# Mutations in a nanobody against a Treponema ACT domain-containing protein

The site on this ACT domain-containing protein from Treponema poses a mixed chemical problem. Aromatic and aliphatic side chains lie among acidic and basic ones, across strands, loops and the end of a helix. A binder has to cover the nonpolar surface without leaving nearby charges or backbone groups buried and unpaired. All structures and binding effects described here come from computation, and none is measured.

Target sequence, possibly one domain of the full protein: MTIKQISIFIENRKNALSELTNVLAEHKINIRTLSIADTSDFGIARIIVDNPEQVQAALERSAYIVKVTPVIAVEIPDEAGSLNRILKILADNNRNVEYMYGFTGHKSGTAYMIIRCTDVAETERILDANGIRMASQDELLKC

Starting nanobody (VHH): QVQLQESGGGLVQAGGSLRLSCAASGNLSSIFSVGWYRQAPGKEREFVAAINTGGITSYADSVKGRFTISRDNAKNTVYLQMNSLKPEDTAVYYCASEGSSYWGQGTQVTVSS

Predicted starting complex, target first:
């Protein structure tokens, strides 16, 4: 099940992230995971939220530039080598992983990995065929 | 504190073009992102387009392919080129920087059929 990630372009400046999170808090937006990527010119905040379309509109009203990106959320079983097995499946099937980031579900303790690749639908089929569990947006928001 | 001033609105026939200007009172390069917004009578203010210092742009679906936002730091101005205008584009247009709570008077765009 494809997850909608919100990518937000922010200034490489002191307090830029806190200003963003203030806007999110004002709209009572619940963030399940956050990843920051840097370039020489700006930062990119990547978040998973409820109602991505509503969040995009709210951020745009505050002049943030926002992109919605399809990503895959995989569950990482609690056993040694689980992540390596998933990465090997992706590599053996010539999936180009552009980036990934993880988090642990607060209540469940379950580890998840958010994965961005260029052919999301085919990658989902490959992972499903190999018995890899993928989380829906609702499942991430409840963990 | 850098202030932004809108100009360039007017009356235009459907299918016509206008270019709006968002002039900064100081150094535009110090403002990371500038957005254009519009508000029609009886409606909420809506996002139109935005551009940042890295040249990344975003457009509302209703204006994609018709409007182009650009940034000229040497002239301290952000432009909104509006082509193929429709009556539903009629609104007061505002520009604002990222995170600003200040809204100027805007510039009126009226598209007649």
């Amino acid at each position: 099940m494809t997850i909608k990630q919100i990518s937000i372009f922010i200034e490489n400046r002191k307090n830029a992230l806190s200003e963003l999170t203030n806007v999110l808090a004002e709209h009572k937006i619940n963030i399940r995971t956050l990843s920051i990527a840097d370039t020489s010119d700006f930062g990119i905040a990547r978040i998973i939220v409820d109602n991505p379309e509503q969040v995009q509109a709210a951020l745009e009203r505050s002049a943030y530039i926002v992109k919605v990106t399809p990503v895959i959320a995989v569950e990482i079983p609690d056993e040694a080598g689980s992540l390596n097995r998933i990465l090997k499946i992706l590599a053996d099937n010539n999936r180009n992983v552009e980036y990934m980031y993880g988090f642990t579900g607060h209540k469940s303790g379950t580890a998840y990995m958010i994965i961005r690749c260029t052919d999301v639908a085919e990658t989902e089929r490959i992972l499903d065929a190999n018995g890899i569990r993928m989380a829906s947006q609702d499942e991430l928001l409840k963990c | 504190q850098v202030q932004l001033q809108e100009s360039g609105g007017g009356l235009v026939q459907a299918g016509g073009s206008l270019r709006l200007s968002c002039a900064a009172s100081g150094n535009l390069s110090s403002i990371f992102s500038v957005g254009w917004y519009r508000q029609a009578p009886g409606k909420e203010r809506e996002f139109v387009a935005a551009i940042n210092t890295g040249g990344i742009t975003s457009y509302a679906d209703s204006v994609k392919g018709r409007f182009t936002i650009s940034r000229d730091n040497a002239k301290n101005t952000v432009y909104l080129q509006m082509n193929s205008l429709k009556p539903e584009d009629t609104a007061v247009y505002y520009c604002a920087s990222e995170g600003s709570s200040y809204w100027g008077q805007g510039t009126q765009v009226t598209v007649s059929s």

Numbering is sequential along each chain and follows no antibody scheme. Residues belong to the nanobody unless marked as the target's. Each variant is made from, and compared with, the baseline: the best design up to that point.

In the starting model, F32 of CDR1 rests against target F9, I10, E11 and F42, while S33 hydrogen-bonds to the backbone of target A63. Framework Y37 bonds to the backbone of target E60 and A63, and framework F47 lies against target E60. CDR2 covers target F9, F42 and I65 and reaches target K67. CDR3 meets target S62, A63 and Y64.

## Variant 1: A50L, T57F, E98L

Predicted affinity increases with these three mutations. In CDR2, A50 contacts only target I65, whereas the longer L50 also reaches target E60 and A63. F57 keeps the backbone hydrogen bond that T57 makes to target K67. In CDR3, L98 sits against target A63 and Y64 as E98 does, but without a charge, which may suit these largely nonpolar neighbors.

Elsewhere, I56 gains contact with target I65, Y37 loses its packing against target A63, and G99 loses a backbone hydrogen bond to target S62. No single mutation can be credited, and all three enter the baseline.

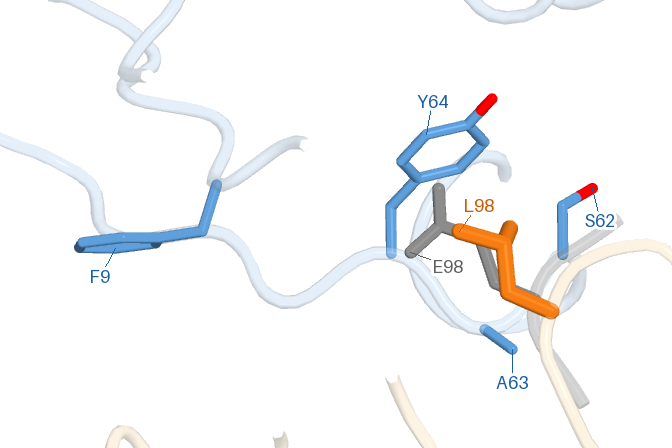
E98L beside target S62, A63 and Y64, with the old side chain in gray, the new one in orange and target residues in blue. Dashes in these pictures mark polar contacts in a single prediction; a bond that most other predictions lack is treated as absent in the text.

## Variant 2: F32V, I56M, L98Y

This combination is predicted to weaken binding greatly, and it gives no reliable pose from which to read new contacts. Valine is much smaller than the F32 ring that spans target F9, I10, E11 and F42. Methionine replaces branched I56 beside target F9, F42 and I65, and tyrosine adds bulk at target A63 and Y64. Any of these could disturb the fit, and none is kept.

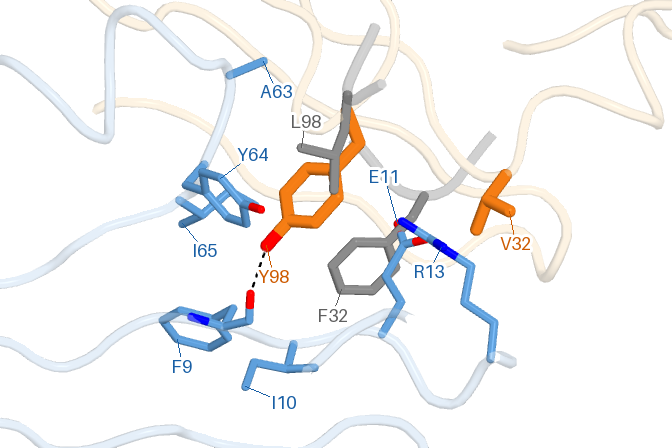
L98Y and F32V with target F9, I10, E11, A63 and Y64.

## Variant 3: G55R, L98Q

The variant scores far below the baseline, which stays in place. G55 has no consistent target contact, but arginine there could restrict the CDR2 turn. Glutamine puts a polar amide where L98 meets target A63 and Y64. Because the resulting pose is uncertain, both explanations are conjecture.

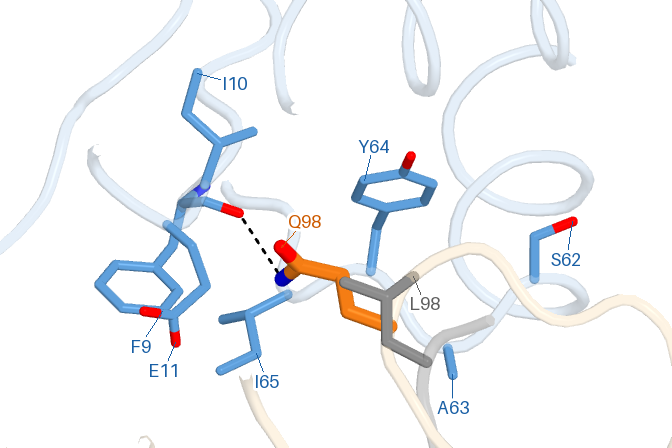
L98Q with target S62, A63, Y64 and I65.

## Variant 4: F32T, L50P, F57N

Predicted affinity decreases sharply, and the mutations are discarded. No dependable arrangement of the complex emerges. Threonine removes the ring beside target F9 and F42, and proline may distort the strand that presents L50 to target E60, A63 and I65. Asparagine could in principle keep the backbone bond from position 57 to target K67.

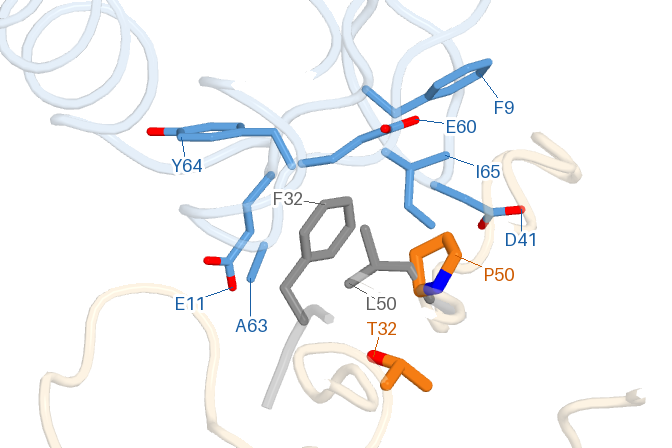
F32T and L50P, overlaid on the baseline pose, with target F9, E11, E60, A63 and I65.

## Variant 5: L50F, S58R

The modelled interaction gets much weaker, with the binder's placement in doubt. Phenylalanine may be too bulky for the space L50 fills at target E60, A63 and I65. Arginine replaces S58, a small CDR2 residue that only grazes target E60, I65 and K67, and it could crowd them or repel the lysine. The baseline is unchanged.

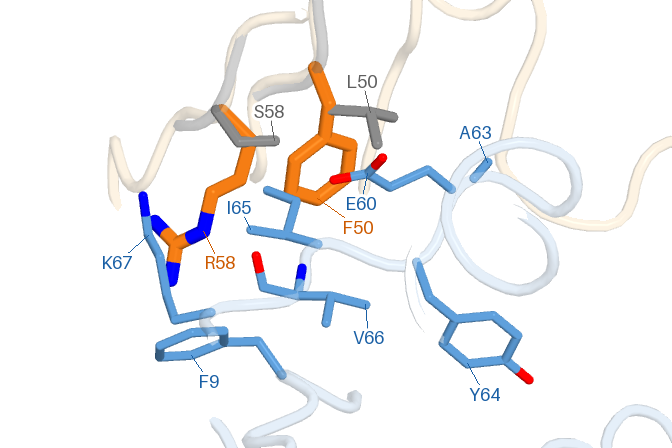
L50F and S58R, overlaid on the baseline pose, with target E60, A63, I65 and K67.

## Variant 6: F32E, S33G, I56A

Together these mutations are predicted to destabilize the complex severely, and they are dropped. Glutamate replaces the F32 ring with a negative charge near target E11. Glycine removes the S33 hydroxyl that bonds to the backbone of target A63, and alanine shortens the side chain covering target F9, F42 and I65. Without a trustworthy pose, their separate effects remain unknown.

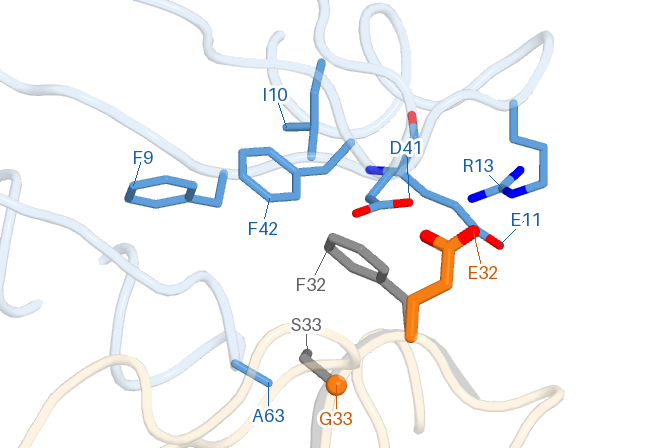
F32E and S33G, overlaid on the baseline pose, with target F9, E11, F42 and A63.

## Variant 7: I51F, N52V, G54M

A large decrease in predicted affinity follows these CDR2 mutations, so the baseline stands. Beforehand, N52 lies against target I65, I51 skims the same residue, and G54 just reaches target F42. The variant has no well-defined pose, and these modest contacts do not explain the loss. A change in loop shape is one possibility.

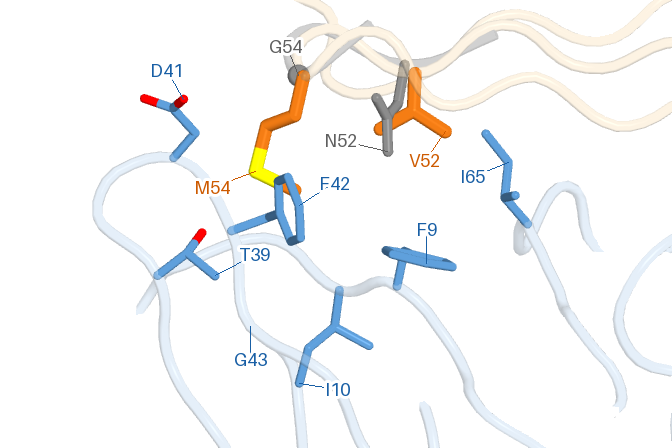
N52V and G54M, overlaid on the baseline pose, with target D41, F42 and I65.

## Variant 8: S58D

This single mutation is predicted to weaken binding drastically and is not retained. S58 makes only marginal contact with target E60, I65 and K67, yet aspartate leaves no credible pose. Repulsion from target E60 could contribute. Since the variant carrying arginine here also fares poorly, a broader inference is that this position suits a small, neutral residue.

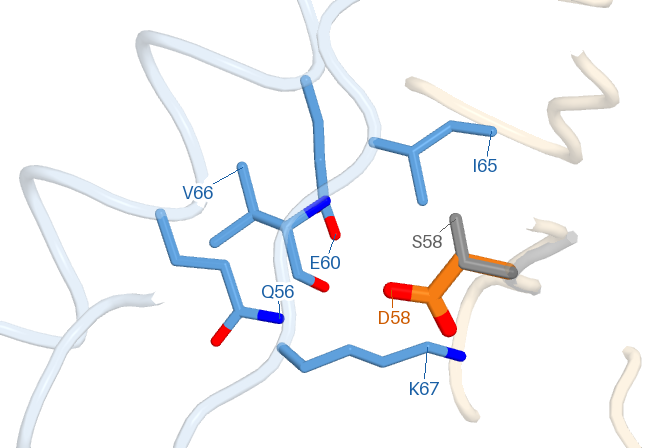
S58D, overlaid on the baseline pose, with target E60, I65 and K67.

## Variant 9: F32G, L50Y, S58G

The combination scores far below the baseline and is set aside, its pose unresolved. Glycine removes the side chain against target F9, I10, E11 and F42, while tyrosine may overfill the space at target E60, A63 and I65. S58G adds no charge, but it removes a hydroxyl and loosens the backbone. The loss cannot be assigned among them.

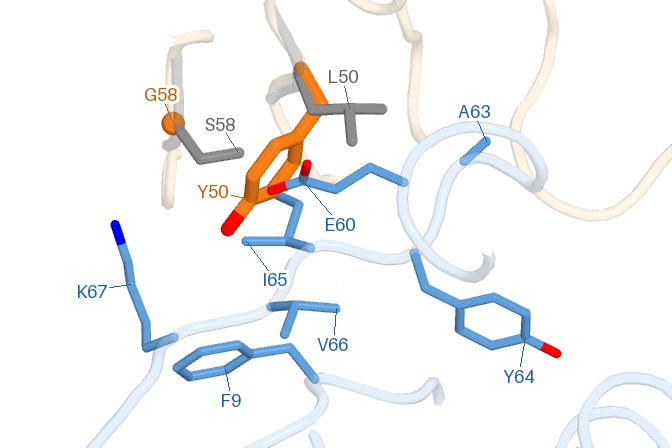
L50Y and S58G, overlaid on the baseline pose, with target E60, A63, I65 and K67.

## Variant 10: S29A, G54F

The modelled interaction gets stronger, and both mutations join the baseline. Position 29 in CDR1 has no persistent target contact as either serine or alanine. Where G54 only brushes target F42, F54 lies against target D41 and F42. An aromatic ring can plausibly cover more of this target loop, although the pair does not isolate its contribution.

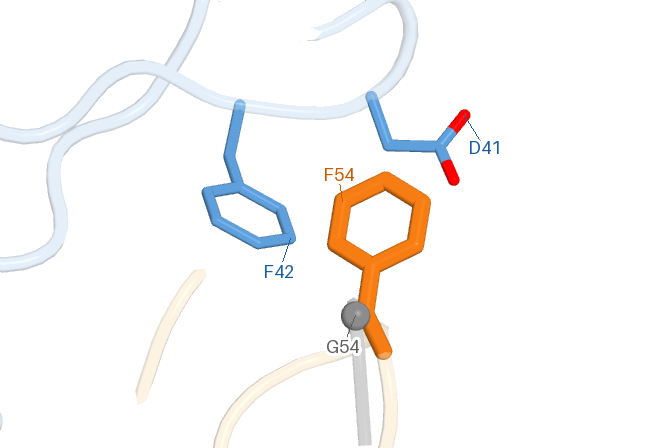
G54F with target D41 and F42.

## Variant 11: F32L

Predicted affinity decreases steeply, and F32 stays. Leucine preserves hydrophobicity but yields no reliable pose in place of the contacts with target F9, I10, E11 and F42. This isolated mutation suggests that the site needs the size and flat face of the ring. That reading also fits the variants carrying valine, threonine, glutamate or glycine here.

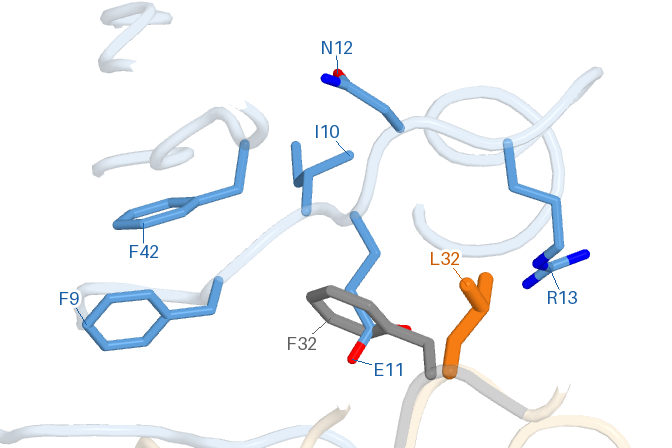
F32L with target F9, I10, E11 and F42.

## Variant 12: S97G

This CDR3 mutation is predicted to stabilize the complex and is carried forward. Serine and glycine both make only glancing contact with target A63, so the contacts do not account for the gain. Glycine may let the loop settle more favorably next to L98.

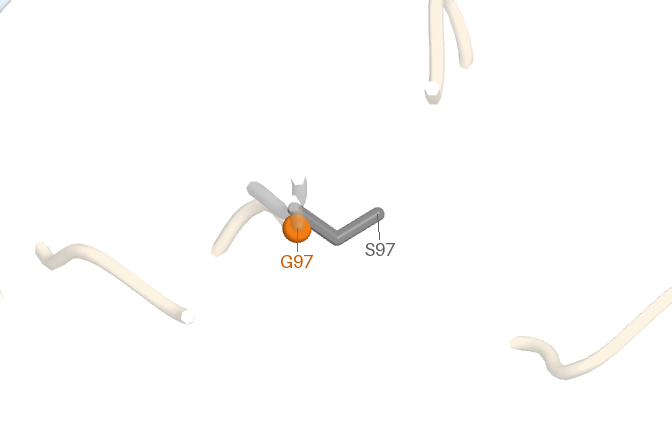
S97G, with no target residue near enough to be drawn.

## Variant 13: L50A, F54G, F57T

Restoring these three starting residues leaves predicted affinity about the same. A50 keeps contact with target I65 but gives up target E60 and A63. G54 loses target D41 and only skims target F42, while T57 retains the backbone bond to target K67. The larger side chains thus appear dispensable as a group in this background, despite their extra contacts. The baseline keeps them.

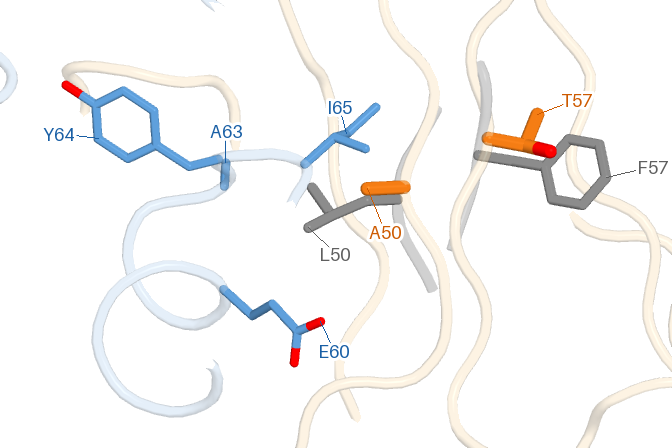
L50A and F57T with target E60, A63, Y64 and I65.

## Variant 14: F57T

On its own, F57T scores about level with the baseline, which is retained. The backbone hydrogen bond to target K67 disappears in this model, and T57 only grazes target I65. Neither the ring nor that bond seems essential.

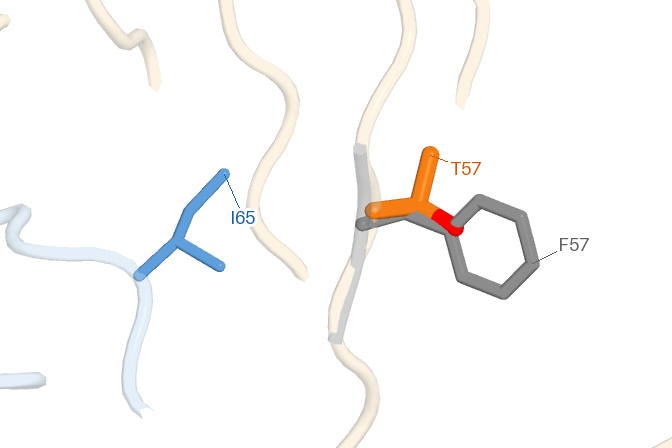
F57T with target I65.

## Variant 15: L50N

Asparagine at position 50 is predicted to weaken binding and is not adopted. N50 gains a hydrogen bond to the backbone of target Y64 and still meets target I65, but it loses the contacts L50 makes with target E60 and A63. Alanine loses those too, without an evident penalty in variant 13. The likelier cost is therefore partial burial of a polar amide, which the new bond may not repay.

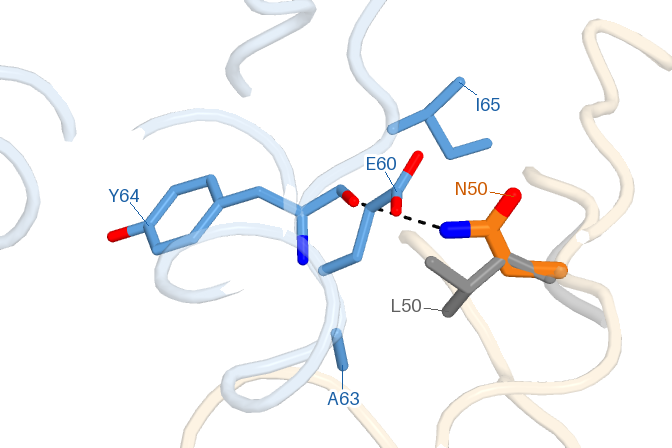
L50N with target E60, A63, Y64 and I65.

## Variant 16: F57S

The modelled interaction is essentially unchanged, as is the baseline. Like threonine in variant 14, serine loses the backbone bond to target K67 and makes only faint contact with target I65. Side-chain size appears to matter little here.

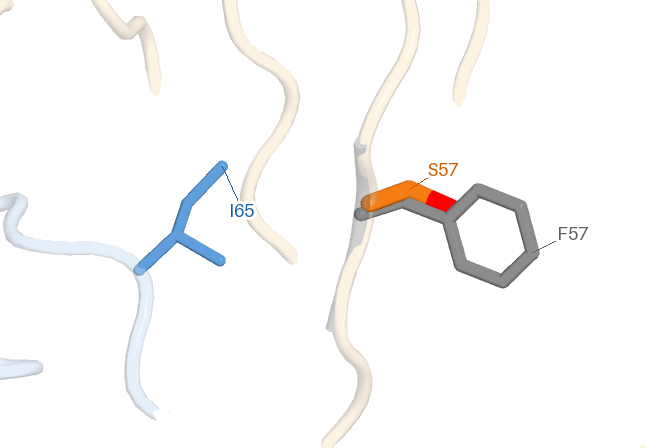
F57S with target I65.

## Variant 17: L50N, F57Y

The pair scores below the baseline and is not kept. N50 again bonds to the backbone of target Y64 and contacts target I65 while giving up target E60 and A63. Y57 preserves the backbone bond to target K67. Because L50N alone also decreases predicted affinity, it is the probable cause.

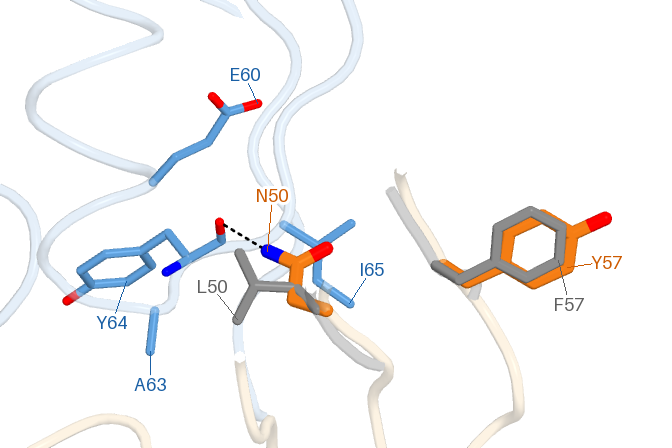
L50N and F57Y with target E60, A63, Y64 and I65.

## The final design

The best design overall is variant 12, which carries S29A, A50L, G54F, T57F, S97G and E98L. It is predicted to bind far more strongly than the starting nanobody, with moderate confidence in the modelled interface.

Final sequence: QVQLQESGGGLVQAGGSLRLSCAASGNLASIFSVGWYRQAPGKEREFVALINTFGIFSYADSVKGRFTISRDNAKNTVYLQMNSLKPEDTAVYYCAGLGSSYWGQGTQVTVSS

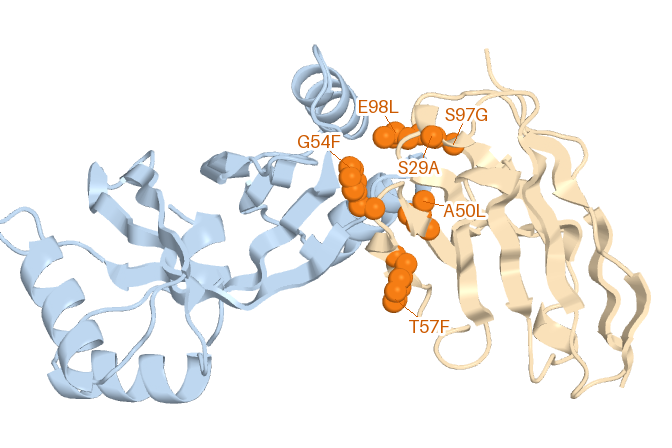
The whole final complex, with the target in pale blue, the binder in pale orange and side chains that differ from the start as orange spheres.

## What the target asks of a binder

The predictions favor an aromatic ring at position 32, against target F9, I10, E11 and F42, where even leucine is a poor substitute. I56 helps cover target F9 and F42, and N52 meets target I65. S33 and Y37 supply hydrogen bonds to the target backbone at A63 and E60, with F47 alongside. These supporting roles rest on modelled contacts, since none of those five residues is mutated alone.

Position 50, facing target I65, appears to suit a small or medium aliphatic side chain. Glycine is favored over serine at 97. Leucine at 98, against target A63 and Y64, accompanies the improved designs but is never tested in isolation. F54 adds contact with target D41 and F42 without being clearly required, and position 57 accepts phenylalanine, threonine or serine.

The predictions most clearly disfavor F32L, S58D and L50N. Proline or aromatic residues at 50, and tyrosine or glutamine at 98, also warrant caution, although they appear only in combinations. Serine is the safest choice at 58, where a faint contact does not make the position free to vary.